The target is an Activator of Hsp90 ATPase homologue 1/2-like C-terminal domain-containing protein from Actinomycetota.

Target sequence: MTRSVELDAAPAAVWDALTEDALLGEWLADEVELEAEPGGEIVCRYADGEERRGEVELVEEAERLAWSWWRGDDAGPSRVELVLDPVAEGTRLTVIETQSPVLETGALRATGPLLIAGAHGTDWGPPLARLRAAVRLVLA

Starting antibody Fv, numbered sequentially along each chain: VH: EVKLLESGGGLVKPGGSLKLSCTASGIPLKKHGMSWVRQIPEKRLEWVASIRRSGEIDYPDSVAGRFTISRDNVRNILYLQMSSLRSEDTALYYCARGGAFSYWGQGTLVTVSS VL: DIVMTQAAFSNPVTLGTSASISCRSTKSVNPNNFNAKFYWYLQKPGQSPQLLIYQISKRYSGVPNRFSSSGSGTDFTLRISRVEAEDVGVYYCAQRFDFPTTFGGGTKLEIK

Computed backbone of the complex, before any changes:
């Protein structure tokens, strides 16, 4: 899945909204804990009790952020990549989410129930709309 | 201006105990996974303990049951409590940030000798 | 445990030329893994290790582009183009493919 949104802020300001826990909590999930370093943790908690946990894979300041995450159920992992491109009036943010193969070792759970067949993915429309709104408030 | 400064190393007899500290500045420890890695002088590096941001802790078999990693998020200090020390635990002990060990302190020397 | 093997010394190099450092693991990296947990570190004389490369080939922040890394299967290579005096030190590979994390024995880069 790939989606883009154009944001009315410079890449550095957008980067803060992608890497600061308080700002992430305005758009990505209800609570977010992000360690923005390779091998760092990401935890997203939602009002319905859903929780996603994962590991940060790529950090290129103001250019690119990537992580892999699992839901708290049998869903297979997916990889999320956020790409920032400067444009004349701000930043184009592109979200790429791809379904990952079987998990590698590390802090993530090594085993679980059998991975289920079926589509797994995030509807990025609503979160990106919230991000665009939050970025406009900063520019006000 | 991240700084990690280890302390608490010294000379100790086999079977003894020692508690190492890693004082962090410029970085809130509560937001980061942290590890201890040791180096036999100018040779091998060996991972010895990790605590993730979530609090999950891991040790290799070589130190499991003898070493305990902990942290004080208010004082911003990472600890390594070592017990039942052996001569093979003699090393320079570093604290390091993150799963990729993206930043390392200066190290504190532990010598286990009779 | 996964064993990471490095030669203890590189061939001495002339300043401004290229150097290569090899690392071999006892377990093959999965080619379908997006996040291959393989790293290179440099320990300069009298200093602590510093991260150079993560994810096999990604340079950490502030690392000059004359450093590059590649690898697949069990074989990994760090390359340094235009070697500078500040590149002297011991280079360690490390893996987090499988628990526990393990490091190579280090390769000392020497200037001729």
């Amino acid at each position: 899945m790939t989606r883009s949104v154009e944001l009315d802020a410079a890449p550095a300001a957008v980067w803060d909204a992608l890497t600061e826990d308080a700002l992430l909590g305005e758009w990505l999930a209800d609570e977010v804990e992000l360690e923005a370093e390779p091998g760092g943790e990401i935890v997203c908690r939602y009002a319905d009790g859903e929780e996603r946990r994962g590991e940060v894979e790529l950090v290129e300041e103001a250019e690119r952020l990537a992580w892999s995450w699992w839901r708290g159920d049998d869903a297979g992992p997916s990889r999320v990549e956020l790409v920032l491109d400067p444009v004349a009036e701000g930043t184009r943010l592109t979200v790429i989410e791809t379904q990952s193969p079987v998990l590698e070792t590390g802090a993530l759970r090594a085993t679980g129930p059998l991975l289920i067949a079926g589509a797994h993915g995030t509807d990025w429309g609503p979160p990106l709309a919230r991000l665009r709104a939050a970025v406009r408030l900063v520019l006000a | 201006e991240v700084k990690l400064l280890e302390s608490g190393g010294g000379l100790v007899k086999p079977g003894g105990s020692l508690k190492l500290s890693c004082t962090a500045s410029g970085i809130p420890l509560k937001k980061h996974g942290m590890s201890w890695v040791r180096q036999i002088p100018e040779k091998r590096l060996e991972w010895v303990a990790s605590i993730r941001r979530s609090g999950e802790i891991d040790y290799p078999d070589s130190v499991a049951g003898r070493f305990t990693i902990s942290r004080d998020n208010v004082r911003n200090i990472l600890y390594l409590q070592m017990s039942s020390l052996r001569s093979e635990d003699t090393a320079l002990y570093y604290c390091a940030r993150g799963g990729a060990f993206s930043y390392w302190g200066q190290g504190t020397l532990v010598t286990v000798s009779s | 445990d996964i064993v990471m093997t490095q030669a203890a010394f590189s061939n001495p190099v002339t300043l401004g030329t290229s150097a290569s450092i090899s690392c071999r693991s006892t377990k093959s990296v999965n080619p379908n893994n997006f996040n291959a947990k393989f790293y290179w570190y440099l320990q300069k004389p009298g200093q602590s290790p510093q991260l150079l490369i993560y994810q096999i080939s990604k340079r950490y922040s502030g690392v000059p582009n004359r450093f590059s890394s590649s690898g697949s299967g069990t074989d990994f290579t760090l390359r340094i183009s235009r070697v500078e005096a500040e590149d002297v030190g011991v280079y360690y590979c490390a893996q987090r493919f499988d628990f526990p994390t393990t490091f190579g024995g280090g390769t000392k880069l020497e200037i001729k």

All structures and binding outcomes described here were computed, not measured.

Applied to the starting binder, light-chain K58Y and F97L were predicted to be beneficial for binding. In CDR-L2, Y58 lay against target L58 as the lysine had, and its ring may have suited that hydrophobic neighbour better. In CDR-L3, position 97 lost its backbone hydrogen bond to target T105. Light-chain N33 also let go of target E104, while light-chain Q55 settled against target E57. Both changes were carried forward, their separate effects unknown.

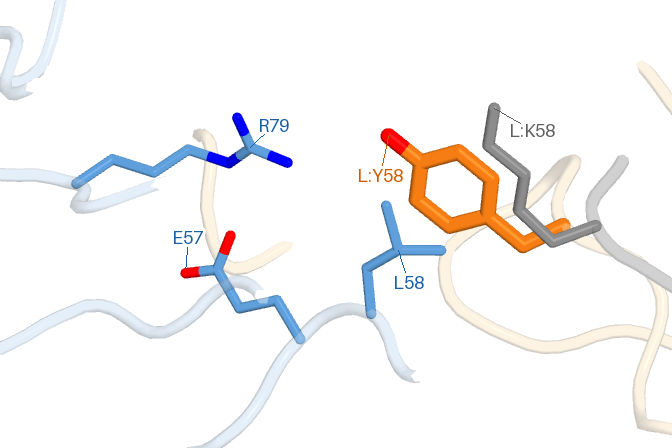
Light-chain K58Y near target E57, L58 and R79, with the old side chain gray, the new one orange and target residues blue. Dashes in these pictures mark polar contacts in a single prediction; the text goes by what most predictions agree on, which may be fewer bonds.

With heavy-chain D58L and light-chain Y58R and L97F in place, the binder was expected to bind worse than the best design so far. R58 still touched target L58 and added a salt bridge to target E60, but light-chain K37 and Q55 lost their packing against target E55 and E57. The other two changed positions had no lasting contact before or after. A new charge pair evidently did not guarantee a gain, and the changes were dropped.

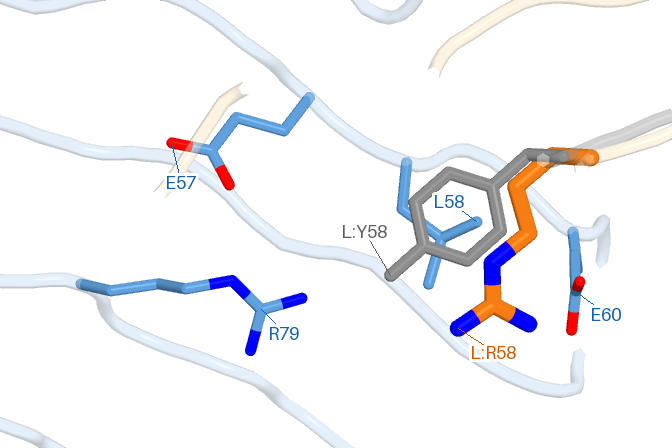
Light-chain Y58R near target E57, L58, E60 and R79.

Introducing heavy-chain G99P and light-chain K37Y increased the predicted affinity. In CDR-H3, the glycine had only grazed the target, whereas proline rested on target G39 and G40, whose lack of side chains lets a ring come close. In CDR-L1, Y37 kept the lysine's packing against target E55 and added a hydrogen bond to it. These gains apparently outweighed the loss of backbone hydrogen bonds from heavy-chain R53 and S54 to target E41. Both changes were kept.

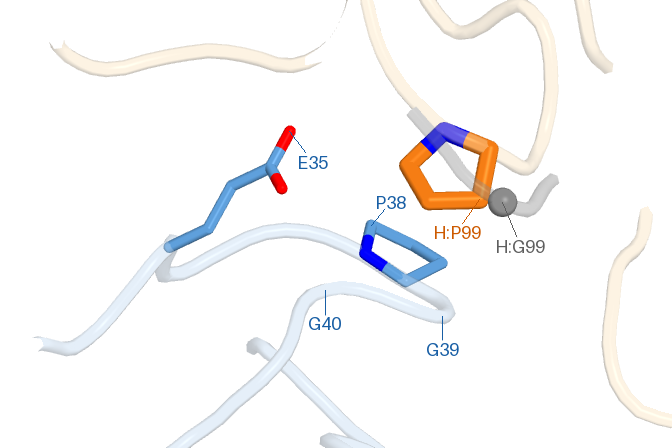
Heavy-chain G99P near target E35, P38, G39 and G40.

The variant with heavy-chain H32K and P99T and light-chain F34K was predicted to perform far worse than the best design so far. It could not be placed reliably on the target. H32 had hydrogen-bonded to target E37, P99 had covered the glycine pair, and F34, in CDR-L1, had spread across target S68, P77, S78, R79, Q99 and S100. Lysine may suit that patch poorly, lacking a flat face and sharing the charge of R79, but any of the changes could have been responsible.

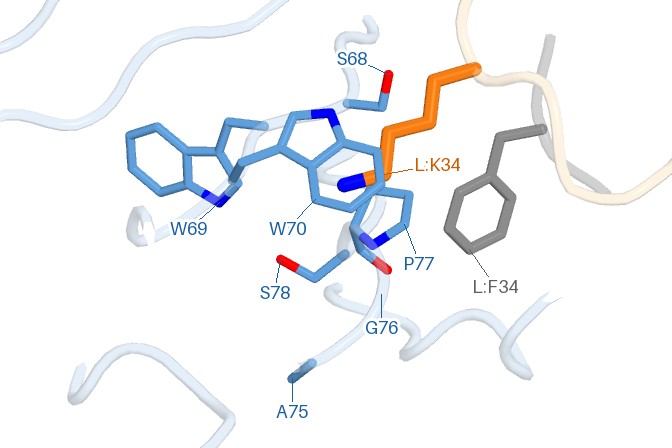
Light-chain F34K laid onto the earlier design's pose, near target S68, W70, P77 and S78.

It seemed from the prediction that the light-chain F34H and Y54N variant bound far less strongly. The binder shifted, and H34 left the phenylalanine's patch for target W70. At framework position 54, tyrosine had touched target P38 and L58 and hydrogen-bonded to the backbone of V59. The shorter asparagine kept P38 but lost L58, and bonded to the backbone of target E57 instead. The two original rings probably helped hold the binder in position, and both stayed.

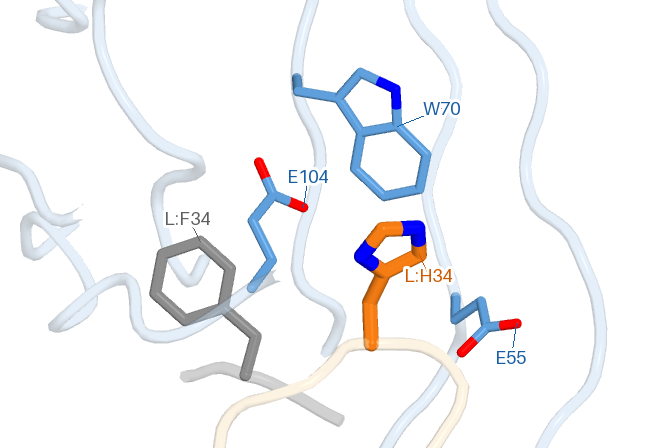
Light-chain F34H, with the old binder laid onto the new pose, near target E55, W70 and E104.

Heavy-chain G33S and light-chain F99L were predicted to be roughly neutral for binding. In CDR-H1, serine kept the glycine's backbone hydrogen bond to target E35 and added one through its hydroxyl. Light-chain position 99 had no stable contact with either side chain. The extra bond brought no clear net benefit, and the pair was not adopted.

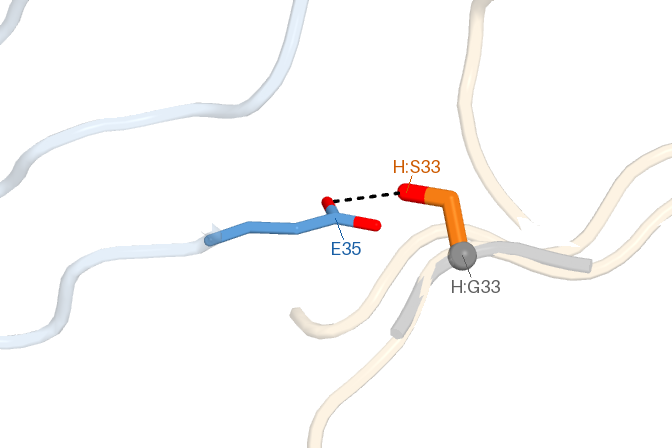
Heavy-chain G33S beside target E35.

With heavy-chain G33S and light-chain L97F in place, the binder was expected to bind about as well as the best design so far. Serine again formed the extra bond to target E35. The restored F97 did not recover its original bond to target T105, and light-chain N33 lost a contact with target P101. This pair was also set aside.

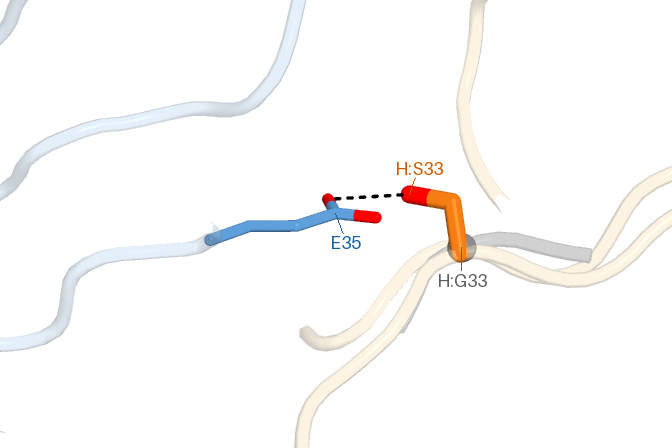
Heavy-chain G33S and the neighbouring target E35.

Introducing heavy-chain G98L and light-chain Y58K sharply decreased the predicted affinity, leaving no trustworthy binding position. G98, in CDR-H3, had just brushed target E35 and E37, while Y58 had touched target L58 and hydrogen-bonded to R79. The starting binder had accommodated K58, so the leucine was the likelier culprit, perhaps by crowding the glutamates or distorting the loop.

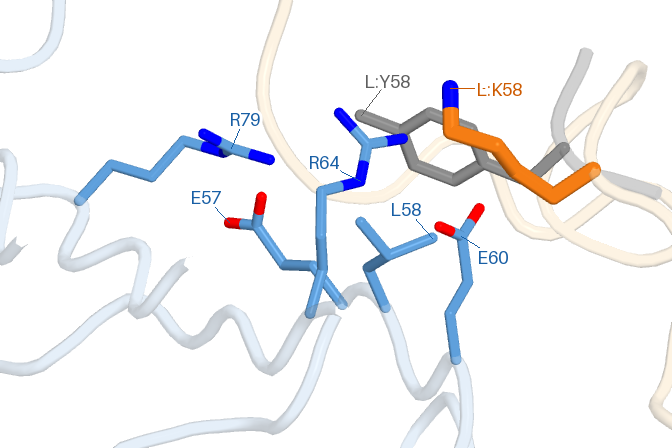
Light-chain Y58K near target E57, L58, E60, R64 and R79.

Against the target, the light-chain F34L and Y54R variant was predicted to perform far worse than the best design so far. No dependable complex emerged. Leucine kept position 34 hydrophobic but lacked the broad ring that had covered the patch around target P77. Arginine put a flexible, charged side chain where tyrosine had met target P38 and L58. Ring shape may have mattered at either site or both.

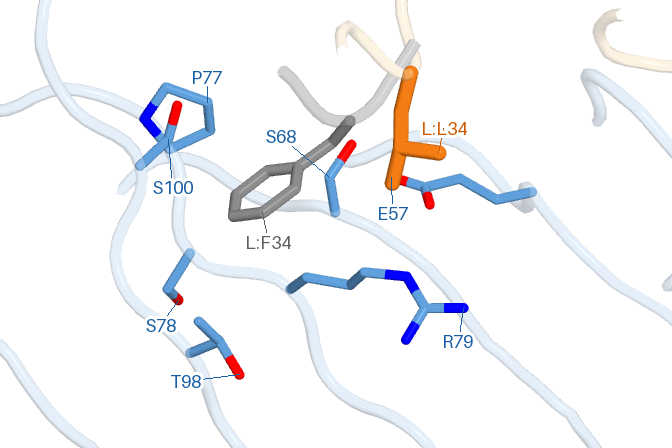
Light-chain F34L laid onto the earlier design's pose, near target S68, P77, S78, R79 and S100.

The variant with heavy-chain G33S and light-chain P31D and L97F appeared, in the prediction, to bind more strongly than the best design so far. S33 bonded to target E35 as before, and neither D31 nor F97 held a contact. Light-chain N33, however, moved from target P101 to rest on P77 and hydrogen-bond to S100. Since G33S with L97F had been neutral, P31D made the difference in this background, possibly because removing the proline let CDR-L1 rearrange. All three changes were carried forward.

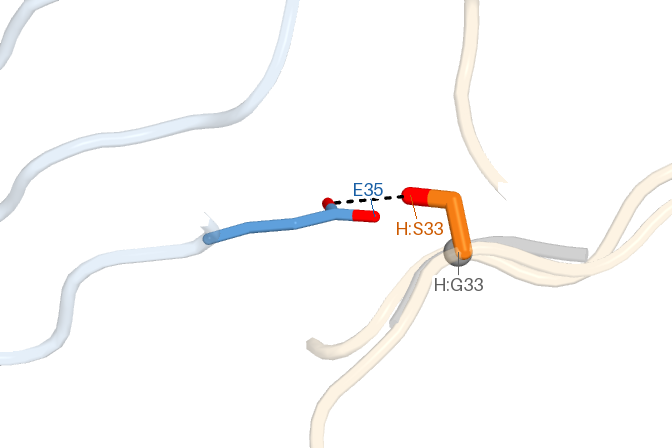
Heavy-chain G33S next to target E35.

Applied to this binder, light-chain Y58W and Y60F were predicted to be highly detrimental. Both CDR-L2 positions stayed aromatic but lost their hydroxyls. W58 still touched target L58 but gave up the tyrosine's packing and hydrogen bond with target E57. F60 no longer held target P38, and heavy-chain S102 lost its hydrogen bond to target E37. An aromatic ring alone seemed insufficient at one or both positions, and the tyrosines stayed.

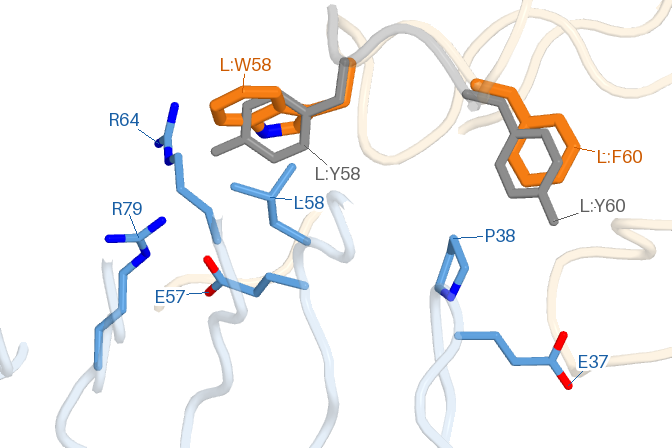
Light-chain Y58W and Y60F near target E37, P38, E57 and L58.

With heavy-chain S33N and R97I and light-chain Q55L in place, the binder was expected to bind far worse, and its placement became uncertain. Isoleucine could not reproduce the salt bridge from R97, in CDR-H3, to target E37. Leucine replaced a polar neighbour of target E57, and asparagine added bulk beside target E35. Each change could have harmed the fit to these glutamates, and none was kept.

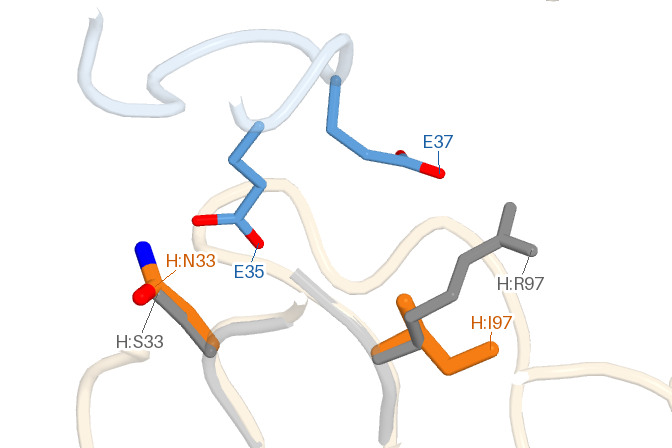
Heavy-chain S33N and R97I laid onto the earlier design's pose, near target E35 and E37.

Introducing heavy-chain S33G and P99T and light-chain Y37E greatly decreased the predicted affinity. G33 kept only the backbone bond to target E35, and T99 scarcely reached target G39. E37 on the light chain replaced a hydrogen bond to target E55 with a nearby like charge. Heavy-chain CDR-H2 regained contacts with target E33 and E41, but these did not compensate. Because G33 had been tolerated earlier, repulsion and the lost proline packing were the likelier causes.

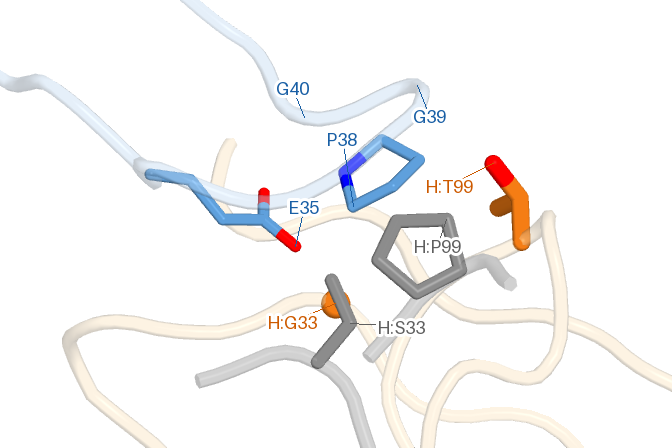
Heavy-chain P99T and S33G near target E35, P38, G39 and G40.

The variant with heavy-chain S33Y and light-chain F34S and Q55S was predicted to perform far worse than the best design so far. It had no convincing placement on the target. Tyrosine may have been too large for the space beside target E35, while the serines would cover much less of the P77 patch and of target E57. Their individual effects could not be separated.

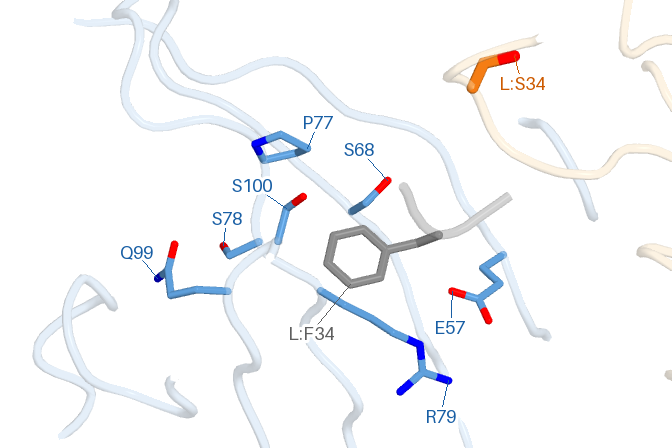
Light-chain F34S laid onto the earlier design's pose, near target E57, S68, P77, R79 and S100.

The best design overall carried heavy-chain G33S and G99P and light-chain P31D, K37Y and K58Y, with light-chain position 97 back at phenylalanine. It was predicted to bind far better than the starting binder, through a confidently modelled interface.

Final sequence: VH: EVKLLESGGGLVKPGGSLKLSCTASGIPLKKHSMSWVRQIPEKRLEWVASIRRSGEIDYPDSVAGRFTISRDNVRNILYLQMSSLRSEDTALYYCARGPAFSYWGQGTLVTVSS VL: DIVMTQAAFSNPVTLGTSASISCRSTKSVNDNNFNAYFYWYLQKPGQSPQLLIYQISYRYSGVPNRFSSSGSGTDFTLRISRVEAEDVGVYYCAQRFDFPTTFGGGTKLEIK

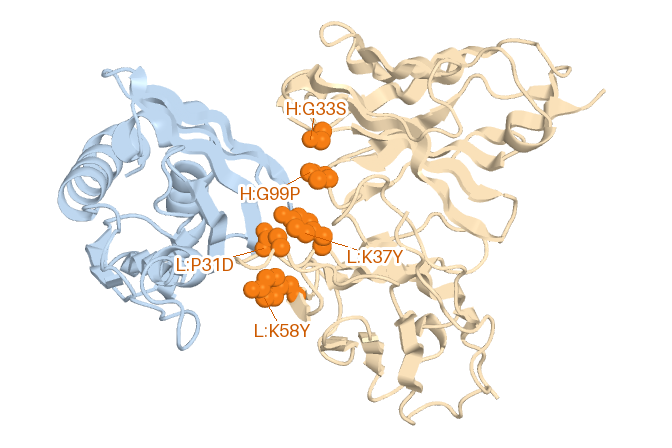
The final complex, with the target pale blue, the binder pale orange and side chains that differ from the start as orange spheres.

The predictions favor meeting this target's acidic surface with well-placed positive charges and hydrogen-bond donors. Heavy-chain R53 and R97 and light-chain R96 paired with target D21, E37 and E55, respectively. Hydroxyls on heavy-chain S33 and S102 and light-chain Y37 and Y58 served target E35, E37, E55 and E57. The best design had tyrosine rather than lysine at light-chain 37 and 58, suggesting that packing combined with a hydrogen bond can be worth more than added charge.

Between the charges, the predictions favor rings: heavy-chain P99 over target G39 and G40, light-chain Y54 and Y60 at target P38, Y54 and Y58 at target L58, and light-chain F34 across the patch around target P77 and R79. They also favor aspartate over proline at light-chain 31, apparently for its effect on the loop. They argue against bulk at heavy-chain 33 and 98, an acidic side chain facing target E55, and replacing heavy-chain R97 or these rings, although each warning rests on designs that carried several changes at once.